# Design review: a minibinder against a Bacillota phosphoesterase

A phenylalanine on a surface loop marks this site on the target, a phosphoesterase from Bacillota. Around it lie a leucine, a serine, a tyrosine and a mix of histidines and charged residues. The binder is a helical protein of 86 residues. All structures here are predicted, and every binding outcome is computed from them rather than measured.

Target sequence: MKIGVMSDSHGNLKAVKQAVEEMGPVDVIIHLGDYVEDALYLRTITNAPVHILKGNLDSFADQGSMSLETTLGGFRVFACHGHKHGVKNDLHHLYYAGLEKSAQVILYGHTHHAYIEDDGQVLLMNPGSVGAPRLDDPASYGLITIEKGEIEAKIIPLWND

Starting binder: SMKLKNIIKEYAKELLKKGFFKDEKIAKEAVGEAAELAAAKYDLSDSRKFAELLVRAVIEILDEDYEDEEAEEMFNIALSLVEKYN

Folding the sequences together gives this model.
């Protein structure tokens, strides 16, 4: 099973399209928010189901969810944008929120900084920003592969030119 | 334009009153920058789109974590002011 993860596209539809093309076929895509309308565009350019989350800049949007709780490839997933869990300060509240939901995978965005942490119990990932990377970081998305009960996460940098 | 200047002044004043800013000069500068970005993309008659970009730009300039209810309030104030002057 392959899961595409992107976040913080910030209206950069060219970057969203490039990420989908480079990602190739996946079983599901999770867009972690900022902006919901970019994730709606994403649905028009892929055959994969797209989960849409609301970021801090989507509070007034009609579509998207504040959080996602689902099982993918036998792994319990908790996904959110992260702004309600103080992820710019530290990951403690997010990690605890995921543990309360028995999550084995926690996905977040908001910081525009790609990050992977795996403590053997929980895989925590921020895919970075696909559309608005921090000055010193490349644009990026995440790819999660689940095979035979094994899970692997990677950050994939995106070329802008 | 005079309409844009009035929006900047009133929005900055309302955000200060609600406690989203502590300093009037900083509020006017941030709202001014955000309003110029919105005006570059949308006419005031596109009031919802204008207000959305205005709020998003203000929040990005402040680089602070707002609760969803706070961001919604900031948007509703912006939309009301943009509609007043469109």
């Amino acid at each position: 099973m392959k899961i595409g993860v992107m976040s913080d596209s910030h209206g950069n539809l060219k970057a969203v399209k490039q990420a989908v093309e480079e990602m190739g076929p996946v079983d599901v895509i999770i867009h972690l928010g900022d902006y919901v309308e970019d994730a709606l565009y994403l649905r028009t350019i892929t055959n994969a189901p797209v989960h849409i989350l609301k970021g801090n800049l989507d509070s007034f949007a009609d579509q998207g969810s504040m959080s996602l709780e689902t099982t993918l490839g036998g792994f319990r997933v908790f996904a959110c944008h992260g702004h309600k869990h103080g992820v710019k300060n530290d990951l403690h509240h997010l990690y605890y929120a995921g543990l309360e939901k028995s999550a084995q995978v926690i996905l977040y965005g908001h910081t525009h900084h790609a990050y992977i942490e795996d403590d053997g119990q929980v895989l925590l990932m921020n895919p970075g920003s696909v559309g608005a990377p921090r000055l010193d970081d490349p644009a990026s998305y995440g790819l999660i592969t689940i095979e035979k009960g094994e899970i692997e996460a990677k950050i994939i940098p995106l070329w802008n030119d | 334009s005079m309409k844009l200047k009035n929006i900047i002044k009133e929005y900055a004043k309302e955000l200060l009153k609600k406690g989203f800013f502590k300093d009037e000069k900083i509020a006017k500068e941030a709202v001014g920058e955000a309003a110029e970005l919105a005006a570059a993309k949308y006419d005031l008659s596109d009031s919802r789109k204008f207000a959305e970009l205005l709020v998003r730009a203000v929040i990005e300039i402040l680089d602070e974590d707002y609760e969803d209810e706070e961001a919604e309030e900031m948007f509703n104030i912006a939309l009301s002011l943009v509609e007043k002057y469109n």

Each step makes one swap in the running best, which is initially the starting binder.

## 1. R56→L

After R56→L, the binder is predicted to hold the target more loosely than the running best does. From binder helix 3, R56 forms salt bridges with target E37 and D58, hydrogen-bonds to the backbone of L57, and lies against Y35, L57 and F60. Leucine cannot supply those polar contacts, and the variant has no reliably modelled pose. R56 stays.

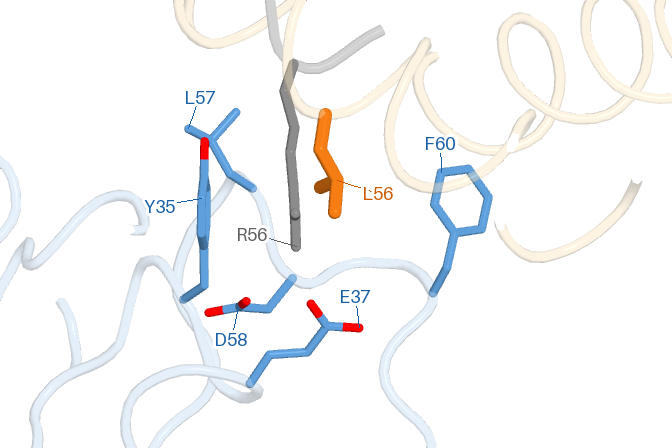
R56→L near target Y35, E37, L57, D58 and F60, with the old side chain gray, the new one orange and target residues blue. Each close-up shows one of several predicted models, with close polar atoms joined by dashes; the text counts only contacts that most of the models share.

## 2. R56→M

R56→M is a predicted loss for binding. Methionine is long and flexible like arginine but uncharged, and the binder's placement is again uncertain. Reach alone seems insufficient opposite the target's acidic E37 and D58.

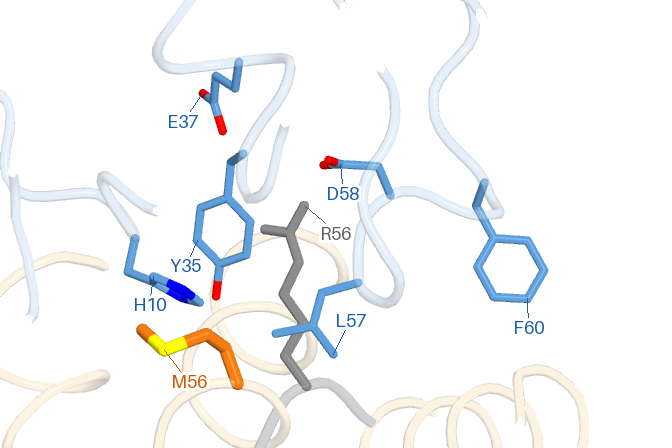
R56→M among target H10, Y35, E37, L57, D58 and F60.

## 3. D65→P

The computed verdict on D65→P is reduced binding. In the binder loop between helices 3 and 4, D65 pairs with target K88 and both touches and hydrogen-bonds to target H110. Proline removes the charge and restricts the backbone. Either could matter, and no dependable pose is available to separate them.

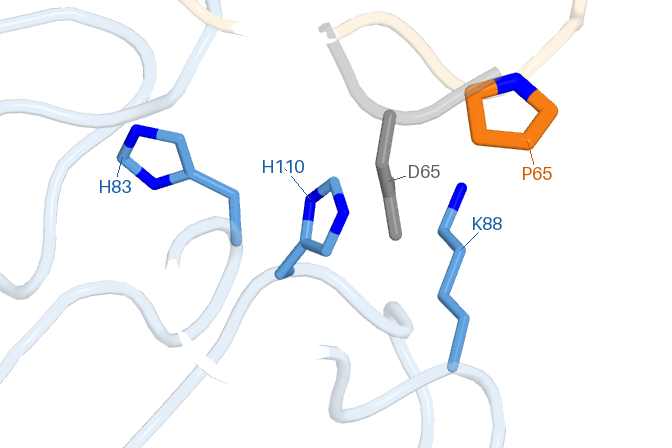
D65→P beside target H83, K88 and H110.

## 4. A71→V

A71→V makes predicted binding much stronger. On binder helix 4, alanine only grazes target S59, whereas valine rests against target F60. Binder V55 also meets that ring now, while binder E67 loses its salt bridge to target K84. Better hydrophobic enclosure of F60 probably outweighs that loss. This variant becomes the running best.

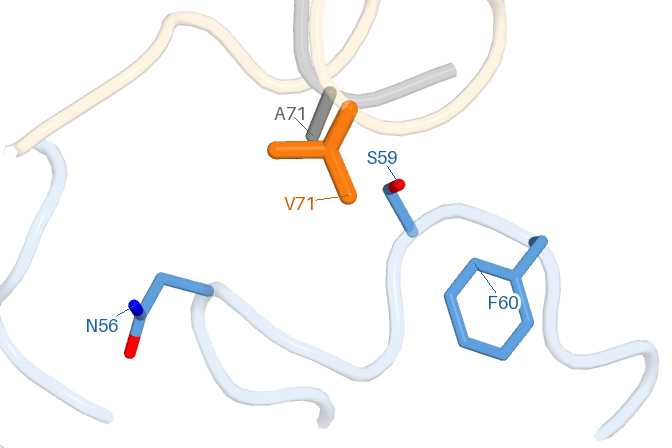
A71→V beside target N56, S59 and F60.

## 5. R56→Y

In the modelled complex, R56→Y is a strongly affinity-reducing change. Tyrosine can pack and donate a hydrogen bond, but it cannot replace arginine's salt bridges to target E37 and D58. The missing charge is a likely cause, though the variant's pose is unresolved.

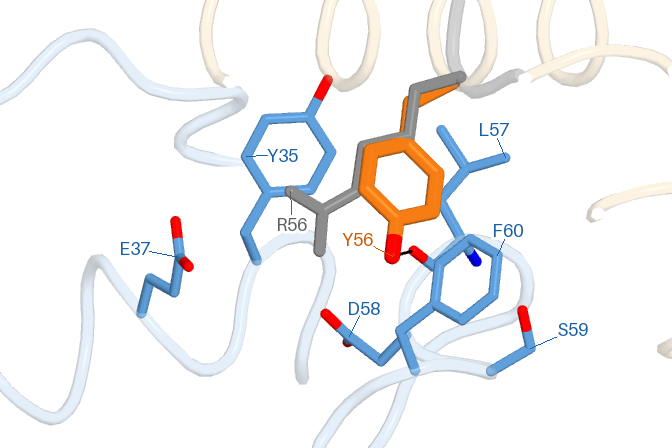
R56→Y among target Y35, E37, L57, D58, S59 and F60.

## 6. E72→T

For E72→T, we'd expect binding to be stronger than the running best's. Glutamate on binder helix 4 hardly reaches target S59, while threonine hydrogen-bonds to it through both side chain and backbone. A short hydroxyl-bearing residue appears to suit this serine, even though binder D65 gives up its hydrogen bond to target H110. T72 is carried forward with V71.

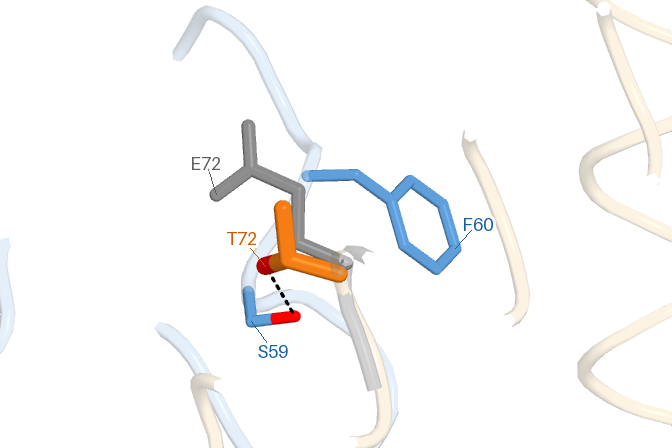
E72→T next to target S59 and F60.

## 7. R56→Y

After R56→Y, now with T72 present, the binder is predicted to hold on far more loosely than the running best does. Again no trustworthy pose emerges. The added bonding to target S59 apparently cannot make up for arginine's contacts.

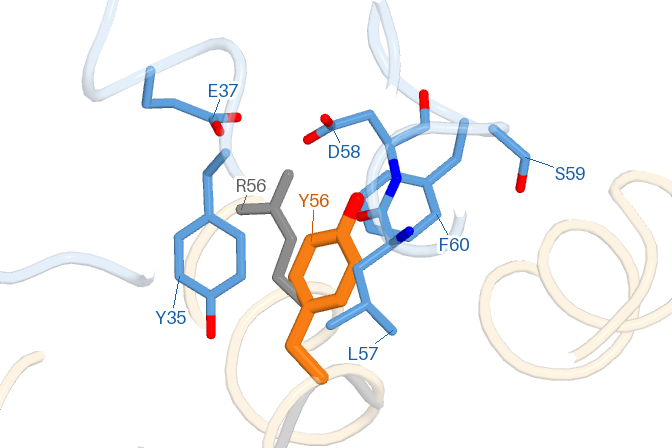
R56→Y laid onto the earlier design's pose, near target Y35, E37, D58 and F60.

## 8. D68→E

D68→E is a large predicted loss for binding. On binder helix 4, D68 sits against target S59 and bonds to it through its own backbone, while also hydrogen-bonding to target H83 and forming a salt bridge with K84. Glutamate keeps the salt bridge and touches target S59 and M66, but the hydrogen bonds disappear, as does binder T72's backbone bond to S59. The charge is unchanged, so the extra length probably spoils the fit.

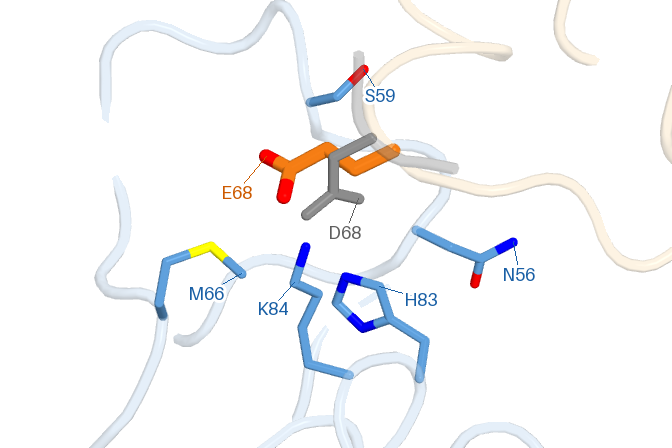
D68→E among target N56, S59, M66, H83 and K84.

## 9. F75→M

The computed verdict on F75→M is sharply reduced binding. Either side chain on binder helix 4 contacts target F60. With methionine, however, binder V55 leaves that ring, and binder D68 and T72 lose their backbone bonds to target S59. Contacts gained with target L57, K88 and H110 do not compensate. The rigid aromatic ring may help seat the binder against this loop.

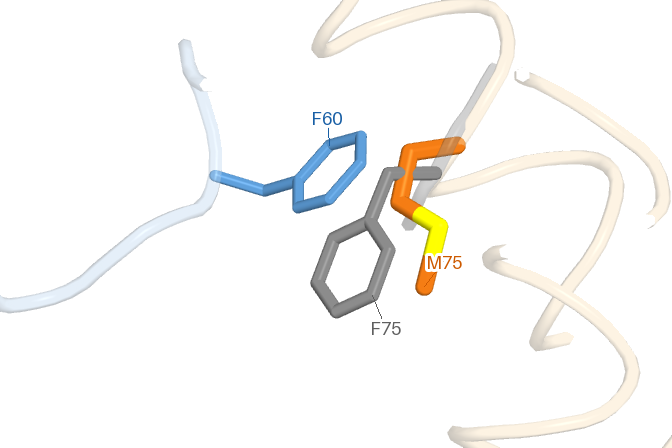
F75→M against target F60.

## 10. D68→P

D68→P makes predicted binding weaker. Proline retains the backbone hydrogen bond to target S59 but gives up the packing there and the links to target H83 and K84. That surviving bond may explain why the penalty is milder than with glutamate.

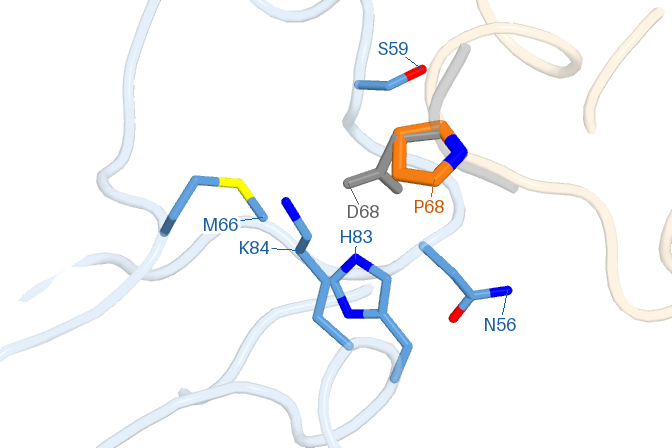
D68→P near target S59, M66, H83 and K84.

## 11. A57→K

In the modelled complex, A57→K is an affinity-enhancing change. Alanine on binder helix 3 makes no consistent contact, whereas lysine reaches target Y35 and hydrogen-bonds to it. Binder E60 also settles against target H10 and Y35. The long donor side chain seems to extend the interface, and K57 joins V71 and T72 in the running best.

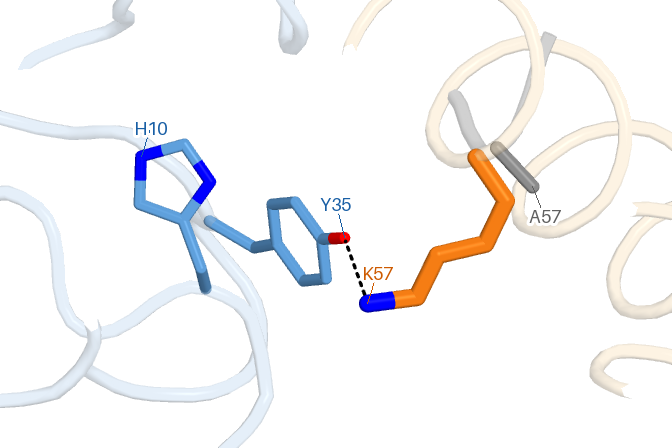
A57→K beside target H10 and Y35.

## 12. D68→L

For D68→L, we'd expect binding to be far weaker than the running best's. Leucine merely brushes target S59 and makes none of aspartate's polar contacts. Binder R48, V55 and R56 also lose contact with target F60, although the binder loop gains links to target K88 and H110. A bulky nonpolar residue here appears to unsettle the wider interface.

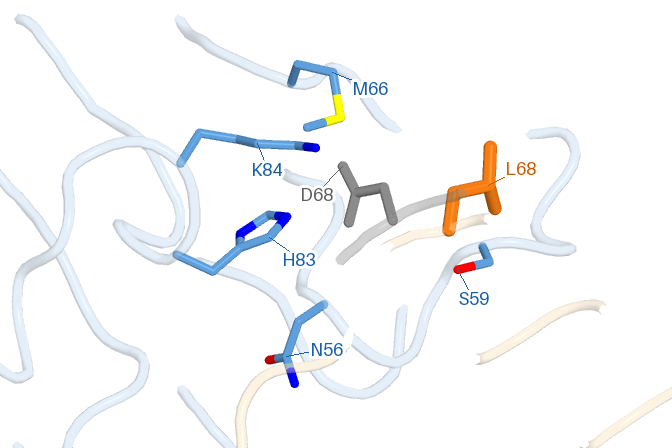
D68→L near target S59, M66, H83 and K84.

## 13. R56→F

After R56→F, the binder's predicted grip is much looser than the running best's, and it cannot be placed with confidence. Like leucine, methionine and tyrosine, phenylalanine offers target E37 and D58 no positive charge, which is plausibly their shared weakness.

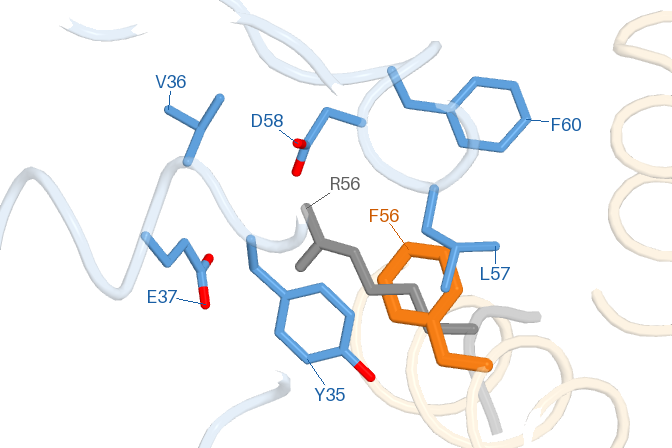
R56→F among target Y35, V36, E37, L57, D58 and F60.

## 14. E60→P

E60→P is predicted to be roughly binding-neutral. On binder helix 3, E60 hydrogen-bonds to target H10 and Y35 and lies against them and L57, while proline only skims L57. Proline also tends to disrupt helices, and the contacts do not explain why it is tolerated. The running best keeps E60.

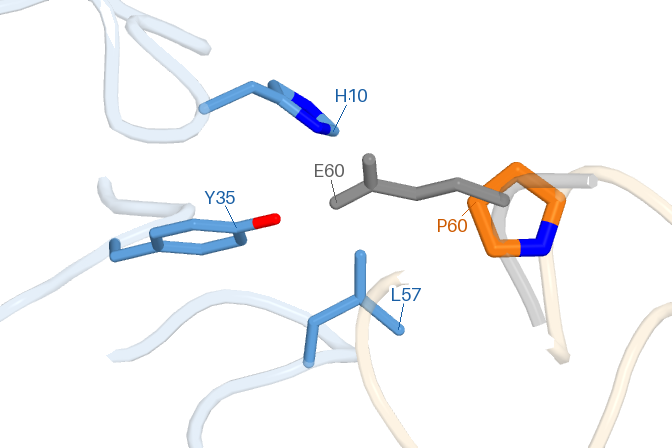
E60→P beside target H10, Y35 and L57.

## 15. D68→Q

The computed verdict on D68→Q is greatly reduced binding. Glutamine still touches target S59, but the salt bridge to target K84 becomes a hydrogen bond, and the bonds to S59 and H83 vanish. Binder D65's added contacts with target K88 and H110 do not offset this. As with glutamate, the side chain may be too long.

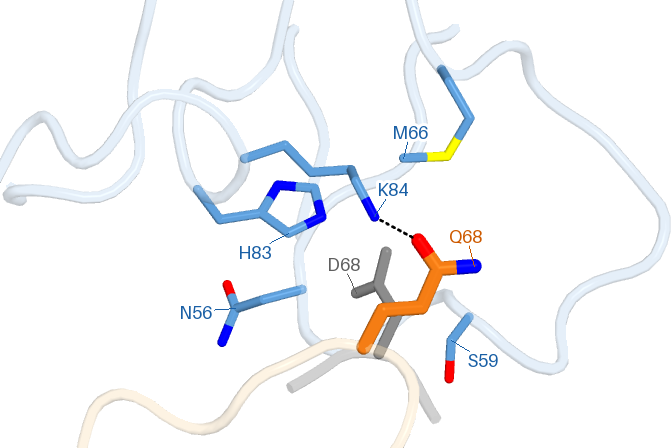
D68→Q near target S59, M66, H83 and K84.

## The best design and what the target wants

The overall best is A57→K/A71→V/E72→T, which has a confidently modelled interface and is predicted to bind far better than the start.

Final binder: SMKLKNIIKEYAKELLKKGFFKDEKIAKEAVGEAAELAAAKYDLSDSRKFAELLVRKVIEILDEDYEDEEVTEMFNIALSLVEKYN

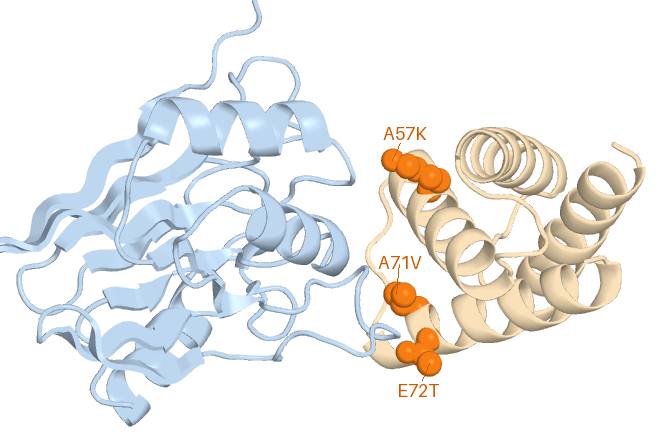
The whole final complex, with the target pale blue, the binder pale orange and the side chains from A57→K/A71→V/E72→T as orange spheres.

The predictions favor a hydrophobic cluster around target F60, built from binder V55, V71 and an aromatic F75. They also favor a pair of charged anchors on the binder: arginine at 56, facing target E37 and D58, and a short aspartate at 68, facing target S59, H83 and K84. Hydrogen-bonding side chains add to this, with binder T72 meeting target S59 and binder K57 reaching target Y35.

On the binder, the predictions argue against uncharged replacements for R56, longer or nonpolar residues at 68, methionine at 75, and proline in place of D65 opposite target K88. Binder position 60 tolerates proline despite losing its hydrogen bonds, so a well-connected residue is not always one that predicted binding depends on.